The target is a universal stress family protein from Oxalobacteraceae.

Target sequence: MSYKTIVVYVDASENVGKRIEAAADIALAENAHLIGVAATGVSQFLQDTVSVNRNDPAIAPLLDTLRKRAGVSLEKFDKIADQAGVLSFEHRLIDDDVNGGISLQGAYSDLLVLGQSYPDDPAGANVDTIPYVVLNSGCPVLVVPGTGAYAKIGSKVLIAWNGSMEARRAVHDAIPLLKRAEIVEVAVFNPNSHEGVHGQLPGSDISLYLARHGINIELKEEKSKADVGEALLSLADSMQADLLVMGCYGHSRFRETLLGGVTHTILKSMRLPVLMSH

Starting binder: SERERIVRRARREVRNLYRYLFGDEGLEEFDRRLERAAAEVMAHFSGSIEEFASEVMTEWLKLLVARL

Structure prediction before any mutation:
Amino acid sequence: MSYKTIVVYVDASENVGKRIEAAADIALAENAHLIGVAATGVSQFLQDTVSVNRNDPAIAPLLDTLRKRAGVSLEKFDKIADQAGVLSFEHRLIDDDVNGGISLQGAYSDLLVLGQSYPDDPAGANVDTIPYVVLNSGCPVLVVPGTGAYAKIGSKVLIAWNGSMEARRAVHDAIPLLKRAEIVEVAVFNPNSHEGVHGQLPGSDISLYLARHGINIELKEEKSKADVGEALLSLADSMQADLLVMGCYGHSRFRETLLGGVTHTILKSMRLPVLMSH
Amino acid sequence: SERERIVRRARREVRNLYRYLFGDEGLEEFDRRLERAAAEVMAHFSGSIEEFASEVMTEWLKLLVARL
Repeated sequence: MSYKTIVVYVDASENVGKRIEAAADIALAENAHLIGVAATGVSQFLQDTVSVNRNDPAIAPLLDTLRKRAGVSLEKFDKIADQAGVLSFEHRLIDDDVNGGISLQGAYSDLLVLGQSYPDDPAGANVDTIPYVVLNSGCPVLVVPGTGAYAKIGSKVLIAWNGSMEARRAVHDAIPLLKRAEIVEVAVFNPNSHEGVHGQLPGSDISLYLARHGINIELKEEKSKADVGEALLSLADSMQADLLVMGCYGHSRFRETLLGGVTHTILKSMRLPVLMSH
Repeated sequence: SERERIVRRARREVRNLYRYLFGDEGLEEFDRRLERAAAEVMAHFSGSIEEFASEVMTEWLKLLVARL
């Protein structure tokens, strides 16, 4: 099991270089094809709507400007991928909106790499882009923070585990990274929260599953907490984790609000890379 | 109405473009300018729904380009 195609979203944000380096490092380790993707942000709907009456000269300068911005970012992607020694890479420019355009690229990839949204960097993704892409791409999403100190990705991994389908999918999607990790810790939150979600020994089934993939883990049972997201970030800090693996936006009525709230806290306050699966 | 639905979608997407280019700074004033421009077109425009949407969008994109 390995990643064969990795897509990284490339924008004009100040932190795009770190994001590209992260994607390139994973592509090297996996011998994957790396694709840098930039979007103009102008949806086909907008383009079609303007075209109805005439070829309006206002949209042409806008598109030219947006394509030039994307081109600069894609040149940076090419340089970083080449300097990192990625053997197979390409770039793509998409004449479409960011959220839908990126999500479609994820449909044909094994890993999609995005950057954390920051209000202070308008050249980056909007606050709604990561949730949209996680929900709509069908692909695991690695979110790379713009701040925070981490030496490398996937050496010390924290897995957030609650037994949900989304948490299991996140673990499954993370296996290529977990196989190379030095330390893998599984944090089990709320092991006694509801009768419909149980095993006789919390986390034992996930430990067996991962052991069969050659991955040894350390279980850590956490008491119920009002803010699971903050607890996860605190635990990640204490172990100096460089990757958090979590399921997002669950479908269970009893978990959907909690997982939605947890995801919101993580996306707002994260200081380490986070792999999210839905 | 169908005009209102098309305008709402287009406005949302133009607002998203503004945010992509400039962030949140000035977004509310820009949005008020979008509303005024749409009202001005609506006051004078005669034609199909598609032609109306195209005219409104053209005026909105001119406002956006003017800030580049």

Every structure and binding outcome described here is a computational prediction, not a measurement.

The first variant carries L21F, in the binder's first helix, where Leu21 rests against target Leu66. In terms of predicted binding, the mutation leaves the binder on par with the starting design, which remains the incumbent. Phe21 keeps the Leu66 contact and reaches target Arg69. Elsewhere, binder Thr58 meets target Ile59, while binder Tyr20 and Leu68 lose target Leu66 and Leu62, respectively, so gains and losses may cancel.

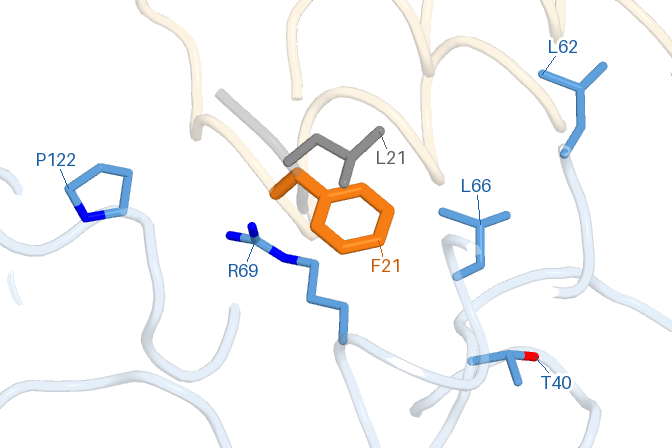
L21F is shown with the old side chain in gray, the new one in orange, and target residues including Leu62, Leu66 and Arg69 in blue. Each close-up shows one of several predicted models, with close polar atoms joined by dashes; the text counts only contacts that most of the models share.

E13D shortens binder Glu13, a first-helix residue that hydrogen-bonds to target Ser43 and touches Leu46. Computationally, this variant binds more favorably than the incumbent, and it takes its place. Asp13 retains both interactions and also sits snugly against Ser43. Binder Val14 now meets target Leu46, and binder Arg19 forms a salt bridge with target Asp128, although the same Tyr20 and Leu68 contacts are lost as with L21F. The shorter acid may let the helix settle closer while preserving the hydrogen bond.

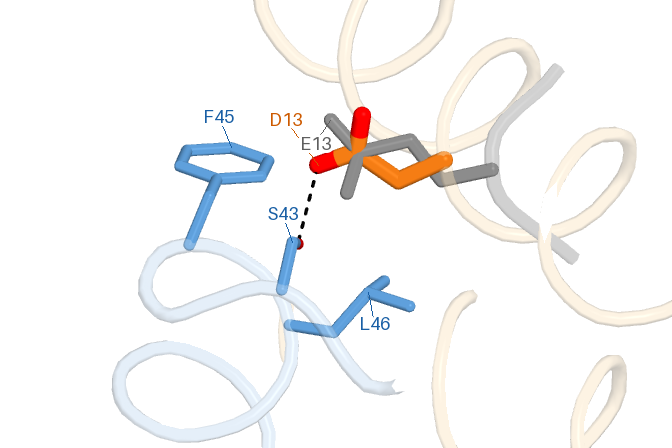
E13D is shown beside target Ser43, Phe45 and Leu46.

D24G removes the side chain of Asp24, a binder loop residue with no persistent target contact. The binder is predicted to be neither tighter nor looser, and the mutation is not kept. Gly24 also stays clear of the target, suggesting that the charge here matters little.

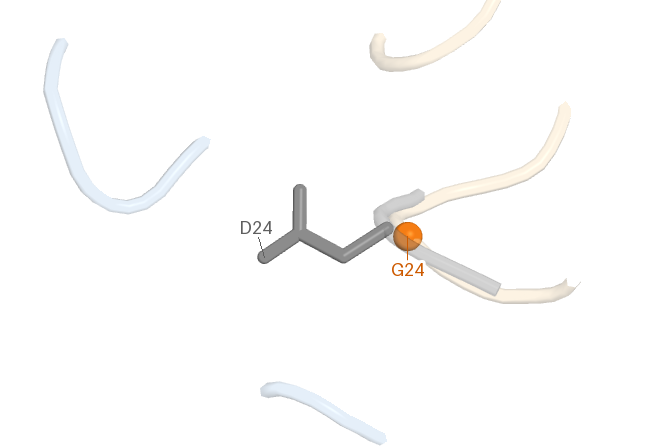
D24G is shown with no target residue close enough to draw.

M57P and K62R alter the third helix. Binder Met57 touches target Leu46, Thr49 and Val50, while binder Lys62 forms a salt bridge with target Asp56 and touches Ala58. With both mutations, the modelled association seems to improve, and the variant becomes the incumbent. Pro57 lies against target Phe45 and Thr49, and Arg62 keeps the salt bridge while contacting target Ile59. Binder Thr58 gains a hydrogen bond to target Asn53, and binder Leu61 and Val65 reach target Thr49 and Ala58, respectively, though binder Leu21 loses target Leu66. Proline often bends a helix and may reseat this one, but neither mutation can be credited alone.

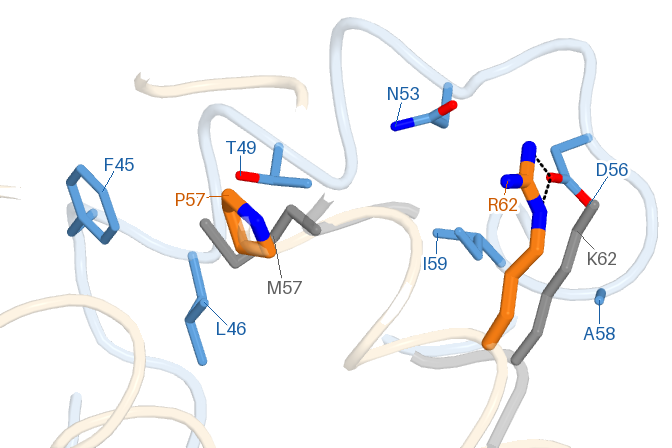
M57P and K62R are shown with target residues including Phe45, Thr49, Asp56 and Ile59.

The next variant combines V41I in the second helix with W60L and V65I in the third. Of the original residues, only Val65 consistently touches the target, at Ala58 and Leu62. The combination is predicted to make the binder superior to the incumbent, and all three mutations are carried forward. Ile65 adds target Ile59, while binder Leu61 trades Ile59 for target Leu46. The larger side chain plausibly fills this hydrophobic patch more fully, although Ile41 and Leu60, still off the interface, could contribute through the binder's fold.

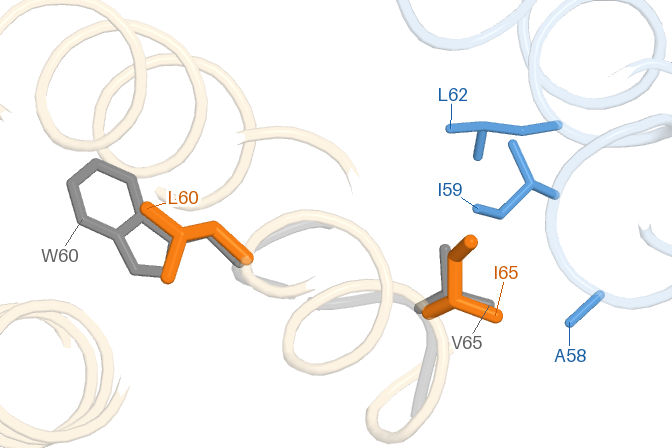
V65I and W60L are shown with target Ala58, Ile59 and Leu62.

V56L enlarges binder Val56, a third-helix residue without lasting target contacts. Computationally, the variant binds comparably to the incumbent, which is retained. Leu56 does not engage the target either. Binder Leu61 loses target Leu46 and Thr49, apparently at little cost.

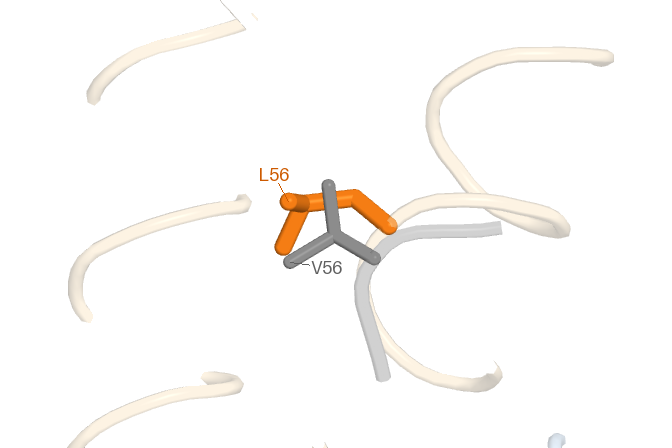
V56L is shown without target residues, as none lies nearby.

E40D shortens Glu40, which sits in the binder's second helix and has no regular partner on the target. The expected binding is neither tighter nor looser, so Glu40 stays. Asp40 preserves the charge and remains off the interface, which probably explains the neutral result.

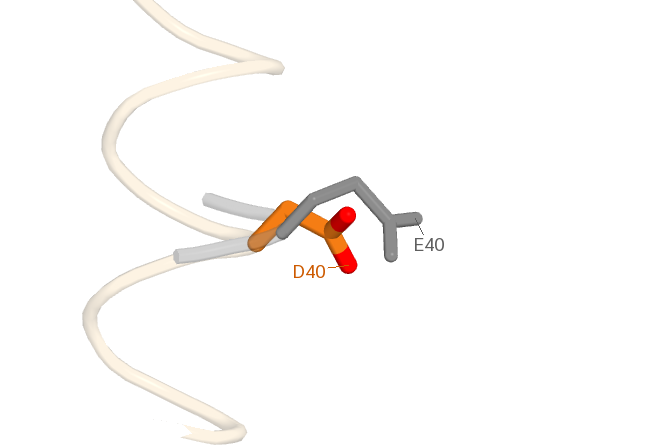
E40D is shown with no target residue in drawing range.

A10Y places a large aromatic residue in the first helix, where binder Ala10 touches target Phe45. The modelled association seems to deteriorate, and the mutation is dropped. Tyr10 contacts target Phe45 and Leu46 and hydrogen-bonds to the Phe45 backbone, but binder Pro57 loses Phe45 and binder Arg62 loses target Ile59. The ring may gain its own contacts by crowding out the third helix.

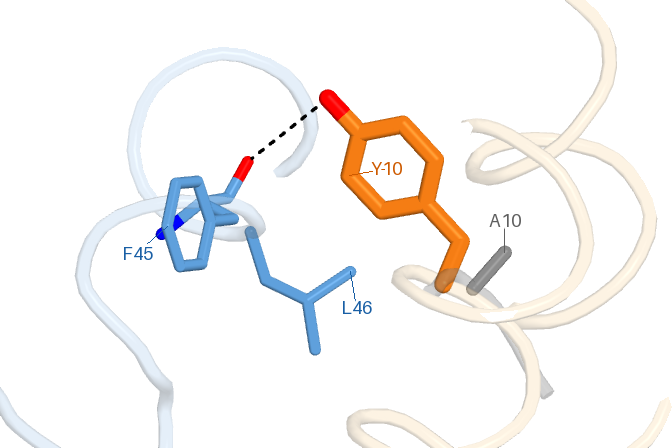
A10Y is shown next to target Phe45 and Leu46.

A10S, D13A and L21F all fall in the first helix. In the incumbent, Ala10 touches target Phe45, Asp13 hydrogen-bonds to target Ser43 and touches Leu46, and Leu21 again meets target Leu66. Together the mutations are predicted to make the binder far inferior, and none is kept. Ser10 still touches Phe45, and Phe21 adds target Arg69. Ala13 lies against Phe45 and Leu46 but loses Ser43, and binder Leu61 shifts from target Leu46 and Thr49 to Leu62. Because L21F alone is neutral in the starting design, the missing hydrogen bond is a likely cause, though the more polar Ser10 may share the blame.

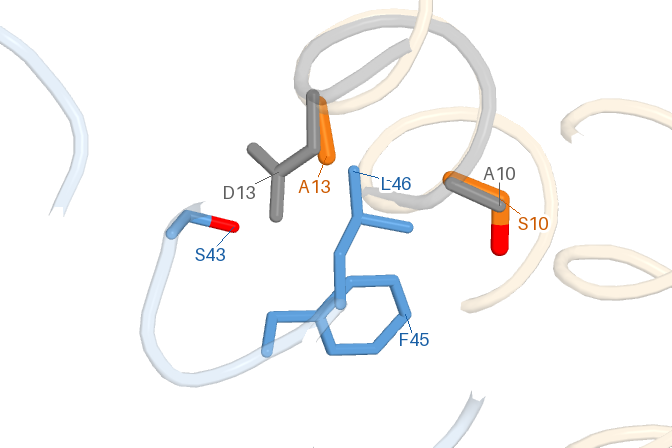
D13A and A10S are shown with target Ser43, Phe45 and Leu46.

L17H, R19H and T58H introduce histidines into the first and third helices. Binder Leu17 nestles against target Gly41, Val42 and Leu66, binder Arg19 touches target Asn126 and pairs with Asp128, and binder Thr58 hydrogen-bonds to target Asn53. Computationally, this variant binds much less favorably than the incumbent and is discarded. It cannot be placed reliably on the target, so its contacts are unknown. A polar ring in a hydrophobic site and the loss of arginine's charge could both be harmful, but the effects cannot be separated.

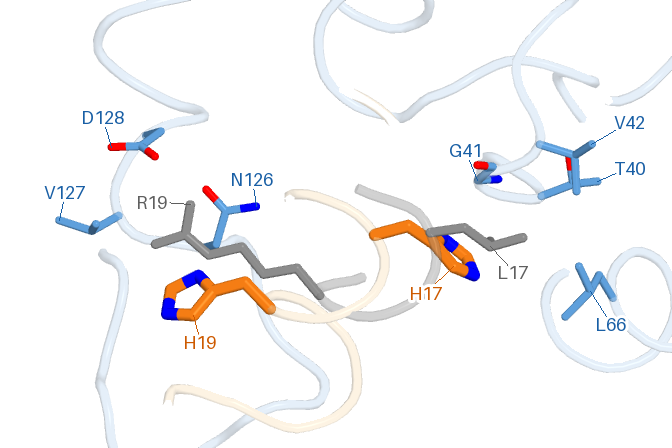
L17H and R19H are overlaid on the incumbent's pose, near target Gly41, Val42, Leu66, Asn126 and Asp128.

S48D adds a negative charge at binder Ser48, a loop residue that does not consistently reach the target. The mutation is expected to make binding neither tighter nor looser, and the incumbent stands. Asp48 finds no target partner, so its charge presumably has little to act on.

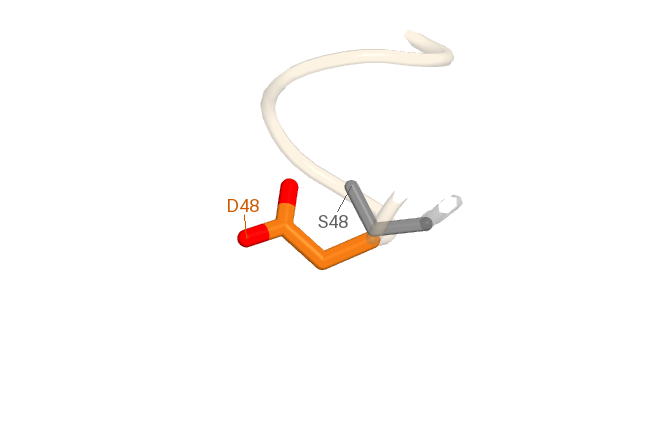
S48D is shown alone, since no target residue is near enough.

Another variant combines L21M, T58N and I65F. Binder Leu21 contacts target Leu66, binder Thr58 hydrogen-bonds to target Asn53, and binder Ile65 covers target Ala58, Ile59 and Leu62. With these mutations the predicted association weakens, and they are set aside. Met21 adds target Leu62 and a backbone hydrogen bond to Arg69, while Asn58 keeps Asn53 and adds target Thr49. Phe65, however, exchanges Ile59 and Leu62 for target Pro61, and binder Arg62 also loses Ile59. A poorer fit at this patch may outweigh the added contacts, though no mutation is tested separately.

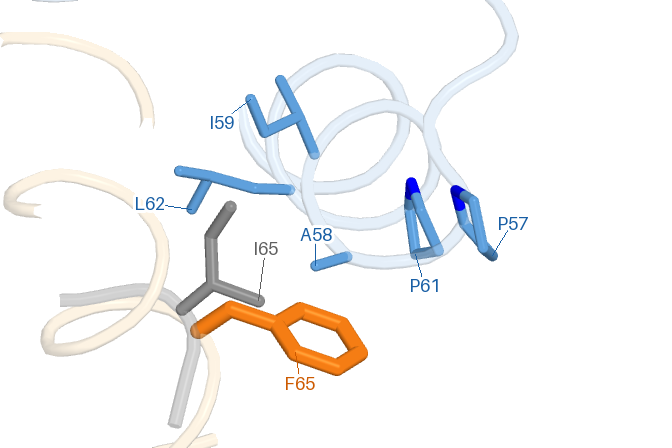
I65F is shown with target residues including Ala58, Ile59, Pro61 and Leu62.

R19Y, L21I and P57H replace binder residues that respectively contact target Asn126 and Asp128, Leu66, and Phe45 and Thr49. In terms of predicted binding, the variant is far inferior to the incumbent and is not adopted. Tyr19 keeps Asn126 but cannot form the salt bridge, Ile21 keeps Leu66, and His57 adds target Leu46. Binder Ala10 loses Phe45, and binder Asp13 no longer fits closely against target Ser43 and Leu46. The lost charge pair and displacement of the first helix by the bulkier histidine are both plausible causes.

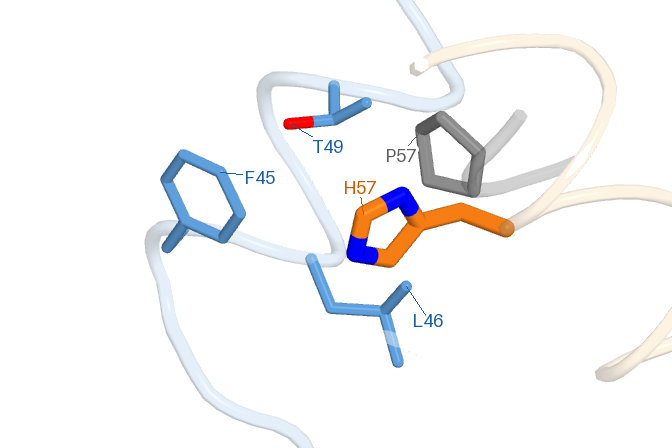
P57H is shown beside target Phe45, Leu46 and Thr49.

L17Q puts a polar amide in place of binder Leu17, which lies against target Gly41, Val42 and Leu66. Computationally, the variant binds far less favorably, and the incumbent is kept. No dependable binding arrangement emerges. This single mutation, consistent with the variant containing L17H, suggests that the site needs a hydrophobic side chain.

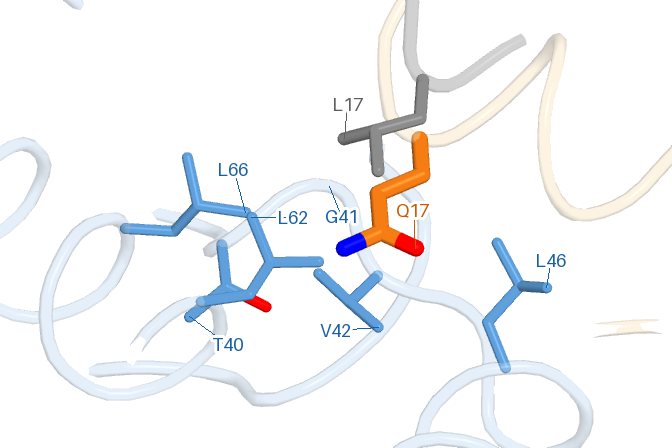
L17Q is overlaid on the incumbent's pose, among target residues including Gly41, Val42, Leu46 and Leu66.

The best design carries E13D, V41I, M57P, W60L, K62R and V65I. It is predicted to bind far better than the starting design, with a confidently modelled interface.

Final binder: SERERIVRRARRDVRNLYRYLFGDEGLEEFDRRLERAAAEIMAHFSGSIEEFASEVPTELLRLLIARL

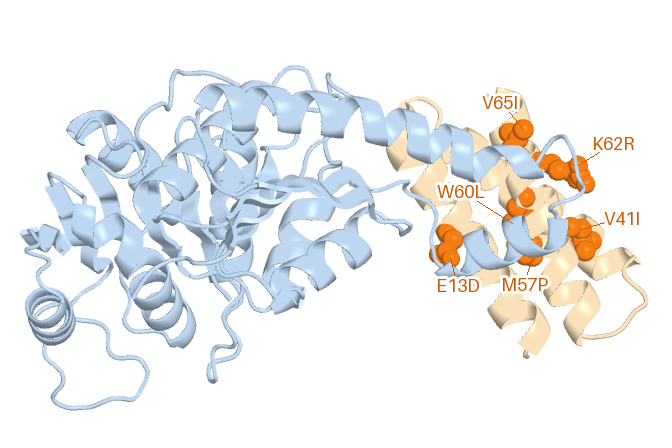
The final complex is shown with the target in pale blue, the binder in pale orange and the mutated side chains as orange spheres.

The predictions favor a binder whose first and third helices cover the target's hydrophobic surface, supported by well-placed polar contacts. On the first helix, they favor aliphatic Leu17 against target Gly41, Val42 and Leu66, small Ala10 against target Phe45, and the short acid Asp13 at target Ser43. Binder Arg19 supplies a positive charge for target Asp128, and binder Tyr20 hydrogen-bonds to the backbone of target Ala39. Position 21 accepts leucine or, in the starting design, phenylalanine against target Leu66.

On the third helix, where the evidence comes from combined mutations, the favored set is compact Pro57 at target Phe45 and Thr49, hydrogen-bonding Thr58 at target Asn53, cationic Arg62 at target Asp56, and branched, aliphatic Ile65 at target Ala58, Ile59 and Leu62. The predictions disfavor a polar residue at binder position 17 and a bulky one at 10. Less certainly, they disfavor removing the Ser43 hydrogen bond or the Asp128 salt bridge, and placing aromatic rings at binder positions 57 or 65. The single mutations tried away from the interface bring no predicted gain.